# Fitting a helical minibinder to a Methylobacterium receiver domain

A proline sits beside a methionine in a surface loop of our target, a response regulator receiver domain-containing protein from an unclassified Methylobacterium. Its rigid ring offers a small nonpolar surface near an alanine-rich helix.

Target sequence: MPLRPPLGSHQIGVLVVEDEPAVRMDLLEALSAAGLQTFESSDATEAVAILAARDDIRVVIADVVMPGSPMNGYQLARLVAVRWPHIAILLVSGVSTPGHGDLPSGVRFVPKPYRSPDLVNQVFAFVEQGNGAL

Starting binder, 74 residues: QRSARAIARIVIAILRQFRNNNKILKRRLRQLKRNYKERADEEFVDDVIEAIELILELLDDDDDDDFDDDDDDD

Predicted starting complex, target first:
């Protein structure tokens, strides 16, 4: 059987939770160019609505700090870990992860500043470490 | 799942319309939840109710006003 990208069978779905439109679009374009199915949200509550409606999202990328959002990325990560434990979470932070001892397994931090291609590589690396199945 | 996606779009529209006012957001989401609970014999309704409850929990953790409010539509 020839190996080819999973066009119509199964794509890894990635939800980007980012309130800055230019940053969000840049990530979505990079993820889509890498063959990932993409979804977008401007805050954590929209992300929950999307996650509840879909079963094909395997990775959530969320900014820890989202000005104007009623909740931050840590709160989202805890909720996702309880309700969708198969979903891998990449938290993007401008600081290292000091004092977050209650974060569930399956959460990884990506420091700012980052470049979109590097974040895409982190998605694939995270999925291959056993949190994502195809 | 198509029905769940349609309902998620309604929830997202509410979130976007009232994103700057958690009190109104909570009121509208509670009203939407109540409406769908009356139709709880449909398969996709449970997923929507659970999503709304999760969103309300997140809003309550960040909101300091969760006592009775005369502006509440309930």

Every structure and binding outcome here is computed, not measured. Each trial mutates the binder and compares it with the template, the best design so far. The starting template has no reliably predicted pose on the target.

## The binder's first and third helices

Problem 1. True or false: R16Y in helix 1, with E57D in helix 3, strengthens predicted binding.

Solution. False; predicted binding gets weaker. An aromatic ring replaces a positive charge and an acid shortens, but without a dependable pose, contacts cannot explain the loss.

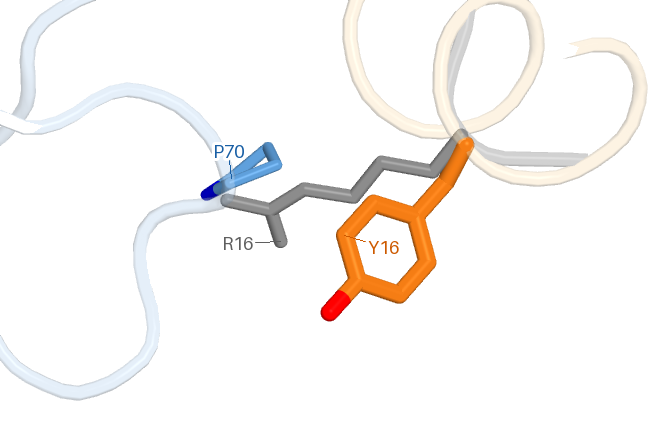
R16Y near target Pro70, with the old side chain gray, the new one orange and target residues blue. Here and below, any dashes link polar atoms that lie close in one sampled model; a bond that most other predictions lack is treated as absent in the text.

Problem 2. Do Q1N at the N-terminus and L54Q in helix 3 make the modelled binder stick better?

Solution. No, they make predicted binding worse. Glutamine turns a greasy position polar, but the pose remains uncertain, and so does the cause.

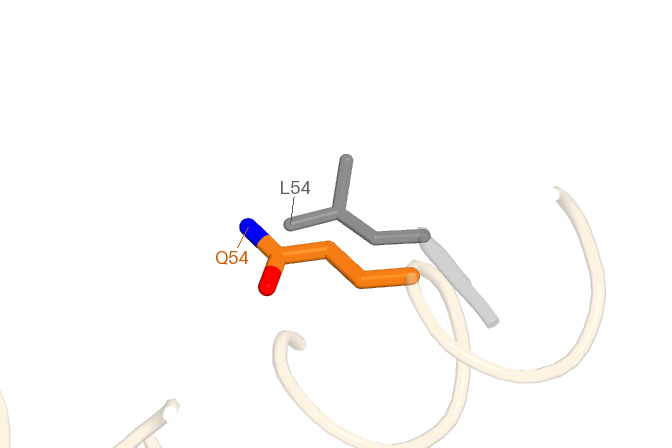
L54Q, with no target residue close enough to draw.

Problem 3. Do I12W in helix 1 and D47W in helix 3 push predicted affinity up or down?

Solution. Down. The tryptophans add plenty of nonpolar surface, yet no convincing pose emerges.

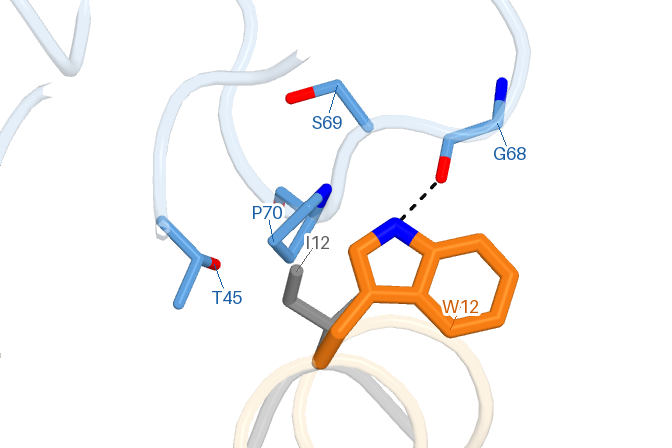
I12W near target Thr45, Gly68, Ser69 and Pro70.

Problem 4. If R16K in helix 1 and L58R in helix 3 were made, would predicted binding suffer?

Solution. Yes, it would. One mutation keeps a positive charge and the other adds one, with no settled pose to show which matters.

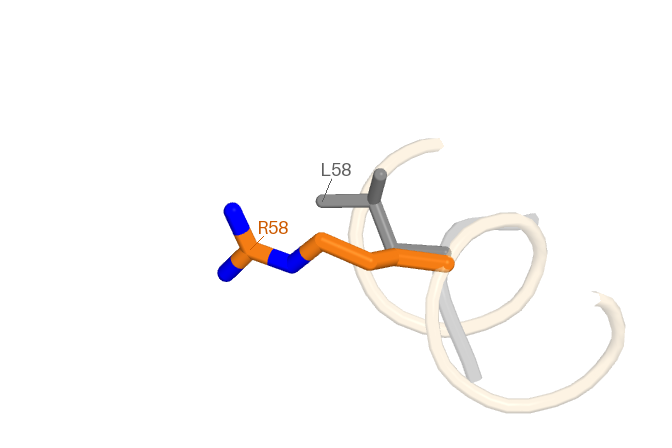
L58R, with no target residue within drawing range.

Problem 5. True or false: D47N and L58I, both in helix 3, strengthen predicted binding.

Solution. True, predicted binding improves greatly, and a credible pose appears. Binder Ile58 rests on target Thr45, Pro70 and Met71, while binder Asn47 grazes target Ala52. Branched isoleucine may suit that largely nonpolar patch, and removing an acid may help, but their shares cannot be separated. Both mutations enter the template.

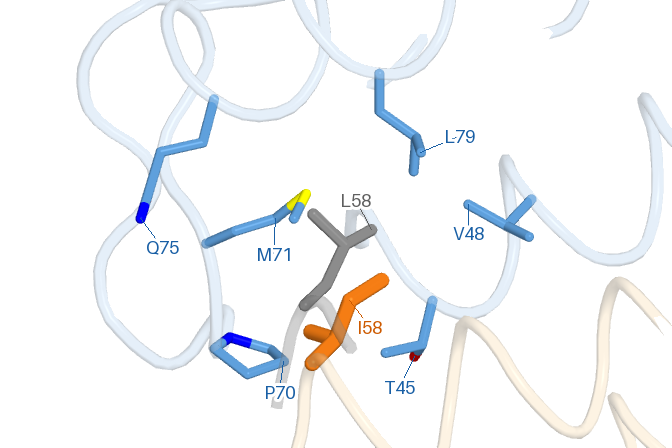
L58I among target Thr45, Val48, Pro70, Met71, Gln75 and Leu79.

## Around the target's Ala53, Pro70 and Leu79

Problem 6. Binder Val48 lies against target Ala52 and Ala53, and binder Leu54 against target Val48, Leu79 and Arg83. Do V48I and L54I make the model stick better?

Solution. No, predicted binding stays roughly where it was. Both isoleucines keep the same partners, though binder Ala51 loses target Val48. These positions seem to tolerate similar hydrophobic shapes. The template is unchanged.

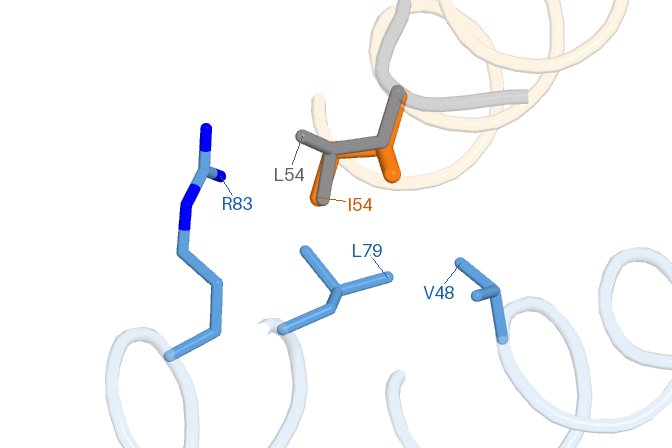
L54I beside target Val48, Leu79 and Arg83.

Problem 7. Neither binder Lys23 in helix 2 nor Asp62 in helix 3 touches the target consistently. Do K23P and D62A push predicted affinity up or down?

Solution. Down, sharply, and the pose becomes unreliable. Proline lacks the backbone hydrogen that helices use for bonding, so it may disturb the fold, though this pair does not isolate it.

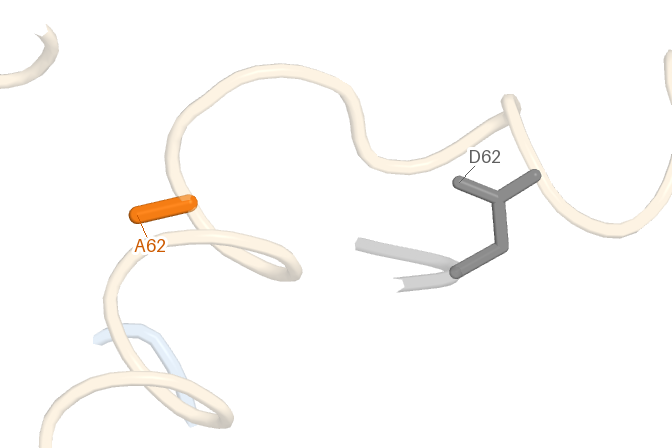
D62A, with no target residue near enough to show.

Problem 8. In helix 1, binder Ala4 brushes target Ala53, and binder Ala8 brushes target Ala49 and Ala53. With A4V and A8P, would predicted binding suffer?

Solution. Yes, badly. Binder Pro8 meets target Ala53 and binder Ile58 gains target Leu79, but the binder's Val4 has no lasting contact, its Val48 leaves target Ala53, and its Arg5 moves away from target Arg54. A kink or added bulk could be shifting the helices.

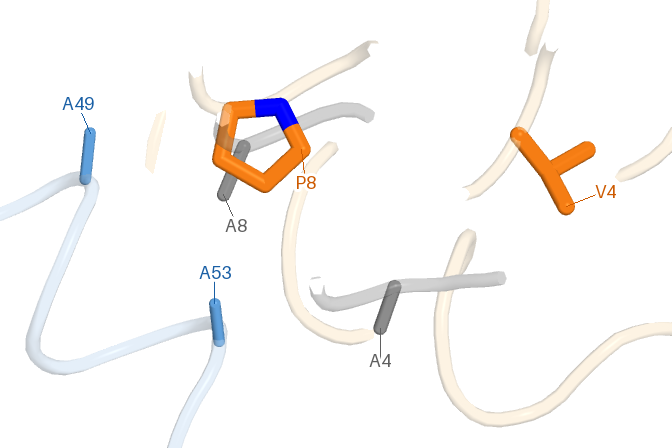
A8P and A4V opposite target Ala49 and Ala53.

Problem 9. Binder Asp46 and Asp62, in helix 3, have no stable target contacts. True or false: D46L with D62A strengthens predicted binding.

Solution. True, predicted binding improves. Binder Leu46 stays clear of the target, but binder Ala62 settles on target Pro70. Binder Phe44 gains target Ala53 and Arg54, while binder Ile58 loses target Thr45. A methyl group plausibly suits the proline ring, and both replacements favor helices. That makes K23P the likelier culprit in trial 7. Both mutations join the template.

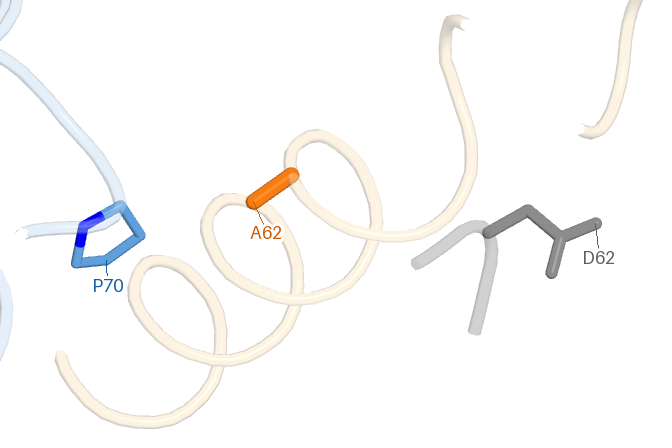
D62A next to target Pro70.

Problem 10. Binder Leu54 now contacts target Val48 and Leu79, and binder Ile58 covers target Pro70 and Met71. Do L54A and I58M make the model stick better?

Solution. No, predicted binding worsens. Binder Ala54 keeps only target Leu79, and binder Met58 only target Met71. Binder Leu59 picks up target Pro70, apparently without making up the difference. A short alanine and a flexible methionine probably fill this patch less well.

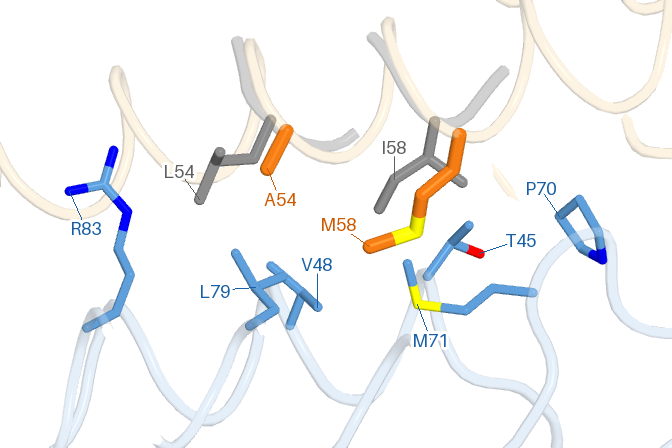
I58M and L54A near target Thr45, Val48, Pro70, Met71, Leu79 and Arg83.

## Along the target from Thr45 to Arg54

Problem 11. In helix 1, binder Ala4 sits on target Ala53, and binder Leu15 on target Thr45 and Glu46. Do A4L and L15F push predicted affinity up or down?

Solution. Far down, leaving no trustworthy pose. Both side chains grow, so crowding at either position is a possible cause.

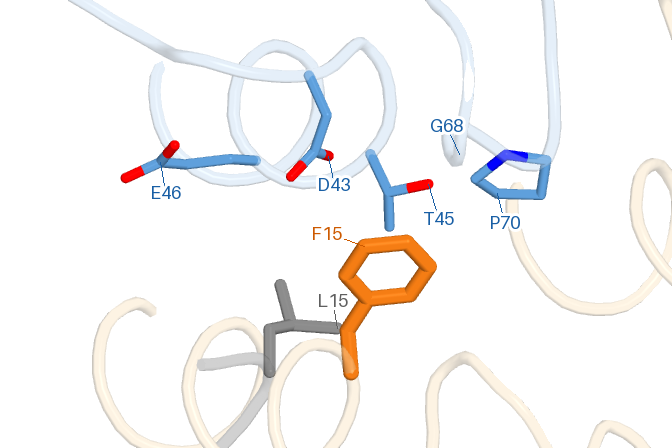
L15F near target Asp43, Thr45, Glu46, Gly68 and Pro70.

Problem 12. Binder Phe44, in helix 3, spans target Ala53, Arg54 and Asp55, while binder Leu15 covers target Thr45 and Glu46. With L15S and F44N, would predicted binding suffer?

Solution. Yes, severely. Binder Ser15 retains only target Thr45, and binder Asn44 has no steady partner. The binder's Ala4, Asn47 and Ala62 also lose their packing, although its Leu59 gains target Pro70. Small polar groups probably cannot replace the lost hydrophobic surface.

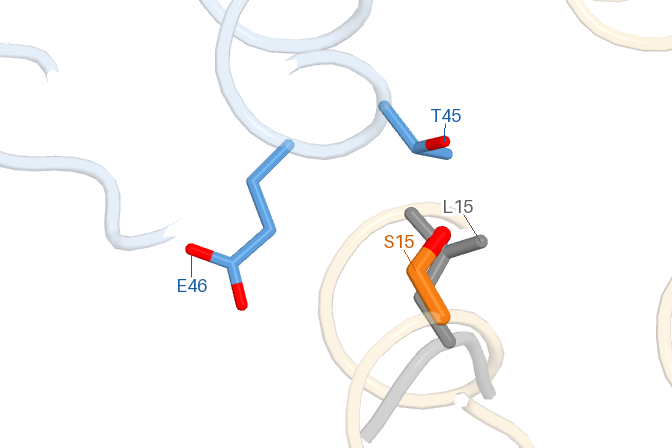
L15S facing target Thr45 and Glu46.

Problem 13. Binder Arg5 leans on target Arg54 despite their like charges, and binder Leu59 skims target Thr45 and Pro70. True or false: R5L with L59I strengthens predicted binding.

Solution. False; predicted binding is essentially unchanged. Binder Leu5 nestles against target Ala53 and Arg54, while binder Ile59 has no persistent contact. Removing the like charge brings no evident gain in this pair, and the template stands.

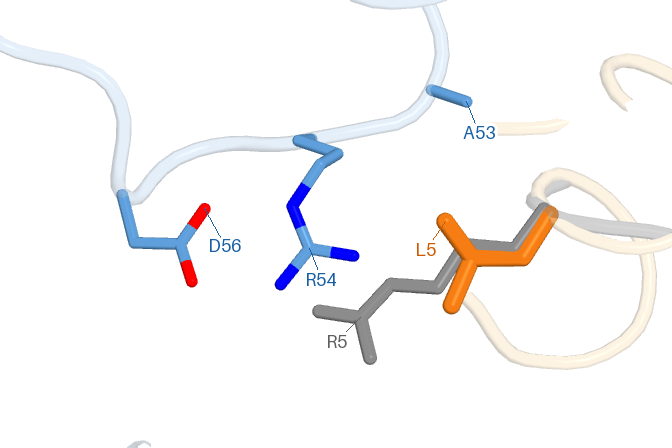
R5L near target Ala53, Arg54 and Asp56.

Problem 14. Binder Arg5 still lies against target Arg54, and binder Arg16 forms a salt bridge with target Glu46. Do R5D and R16N make the model stick better?

Solution. No, predicted binding is much worse. Binder Asp5 only grazes target Ala53, forming no bridge to target Arg54, and binder Asn16 scarcely reaches target Glu46. Binder Leu59 gains target Pro70, but binder Phe44 loses target Arg54, and the binder's Asn47 and Val48 lose target Ala52. The broken salt bridge and the shorter reach at position 5 may both contribute.

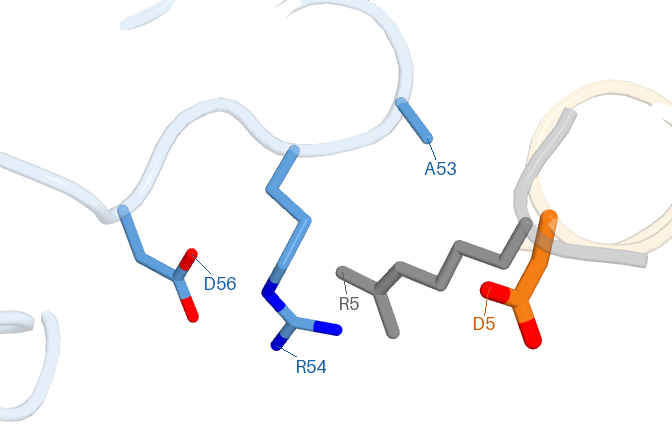
R5D near target Ala53, Arg54 and Asp56.

Problem 15. With binder Arg5 against target Arg54, and binder Leu15 against target Thr45 and Glu46, do R5H and L15M push predicted affinity up or down?

Solution. Steeply down, with no dependable pose. Methionine is hydrophobic too, so leucine's shape may matter, although histidine could equally be responsible.

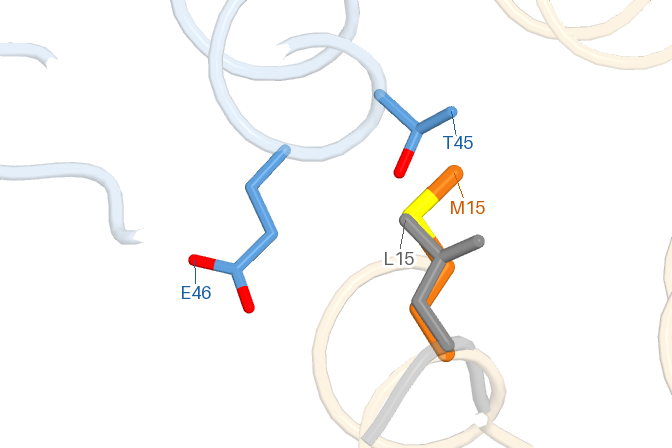
L15M beside target Thr45 and Glu46.

Problem 16. Binder Arg2, in the N-terminal loop, has no regular target contact, and binder Leu59 lightly touches target Thr45 and Pro70. With R2I and L59I, would predicted binding suffer?

Solution. No, it would actually improve. Neither isoleucine holds a steady target contact, so contacts do not explain the gain. L59I also appeared in the neutral trial 13, which hints at R2I without isolating it. The template takes both.

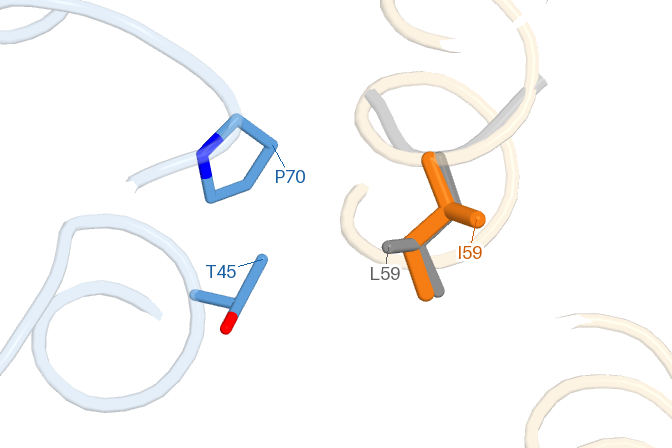
L59I near target Thr45 and Pro70.

Problem 17. Binder Arg5 again rests on target Arg54, and binder Leu15 on target Thr45 and Glu46. True or false: R5L with L15T strengthens predicted binding.

Solution. False; predicted binding gets far weaker. Binder Thr15 keeps only target Thr45, binder Leu5 just brushes target Ala53, and binder Val48 loses that alanine. Since R5L was tolerated alongside L59I in trial 13, the shorter, more polar threonine is the stronger suspect.

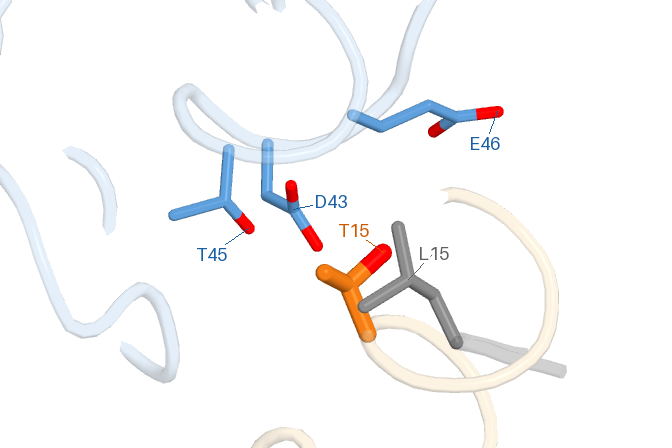
L15T near target Asp43, Thr45 and Glu46.

## The whole interface

The best design comes from trial 16 and carries R2I, D46L, D47N, L58I, L59I and D62A. It has a confidently modelled interface and is predicted to bind far better than the start.

Final sequence: QISARAIARIVIAILRQFRNNNKILKRRLRQLKRNYKERADEEFVLNVIEAIELILEIIDDADDDDFDDDDDDD

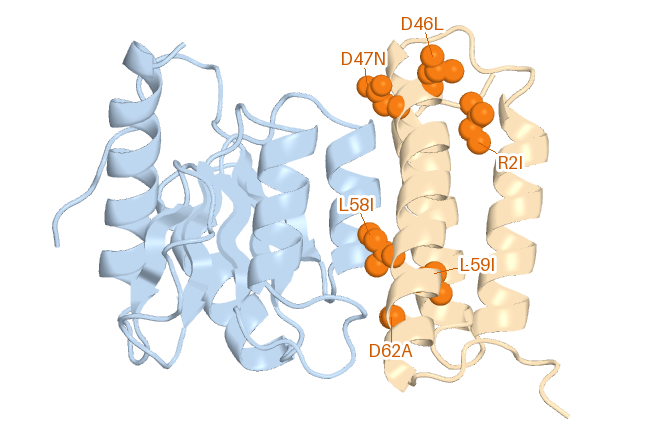
The final complex, with the target pale blue, the binder pale orange and side chains that differ from the start as orange spheres.

The predictions favor a mostly hydrophobic binder face built from helices 1 and 3. Over the target's stretch from Val48 to Ala53, that means binder Ala4, Val11, Ile12, Val48 and Ile55, with Asn47 beside target Ala52 and the broad ring of Phe44 reaching target Arg54 and Asp55. Binder position 54 suits leucine or isoleucine against target Val48, Leu79 and Arg83. The target's Pro70 loop pairs well with isoleucine at binder position 58 and alanine at 62.

Target Glu46 is the charged anchor, forming modelled salt bridges with binder Arg16 and Arg19. Next door, the predictions favor leucine at binder position 15: every variant replacing it fares much worse, though each carries a second mutation. They also argue against prolines within helices, extra bulk at position 4, smaller side chains at 44 and 54, and trading the arginines at 5 and 16 for short polar residues.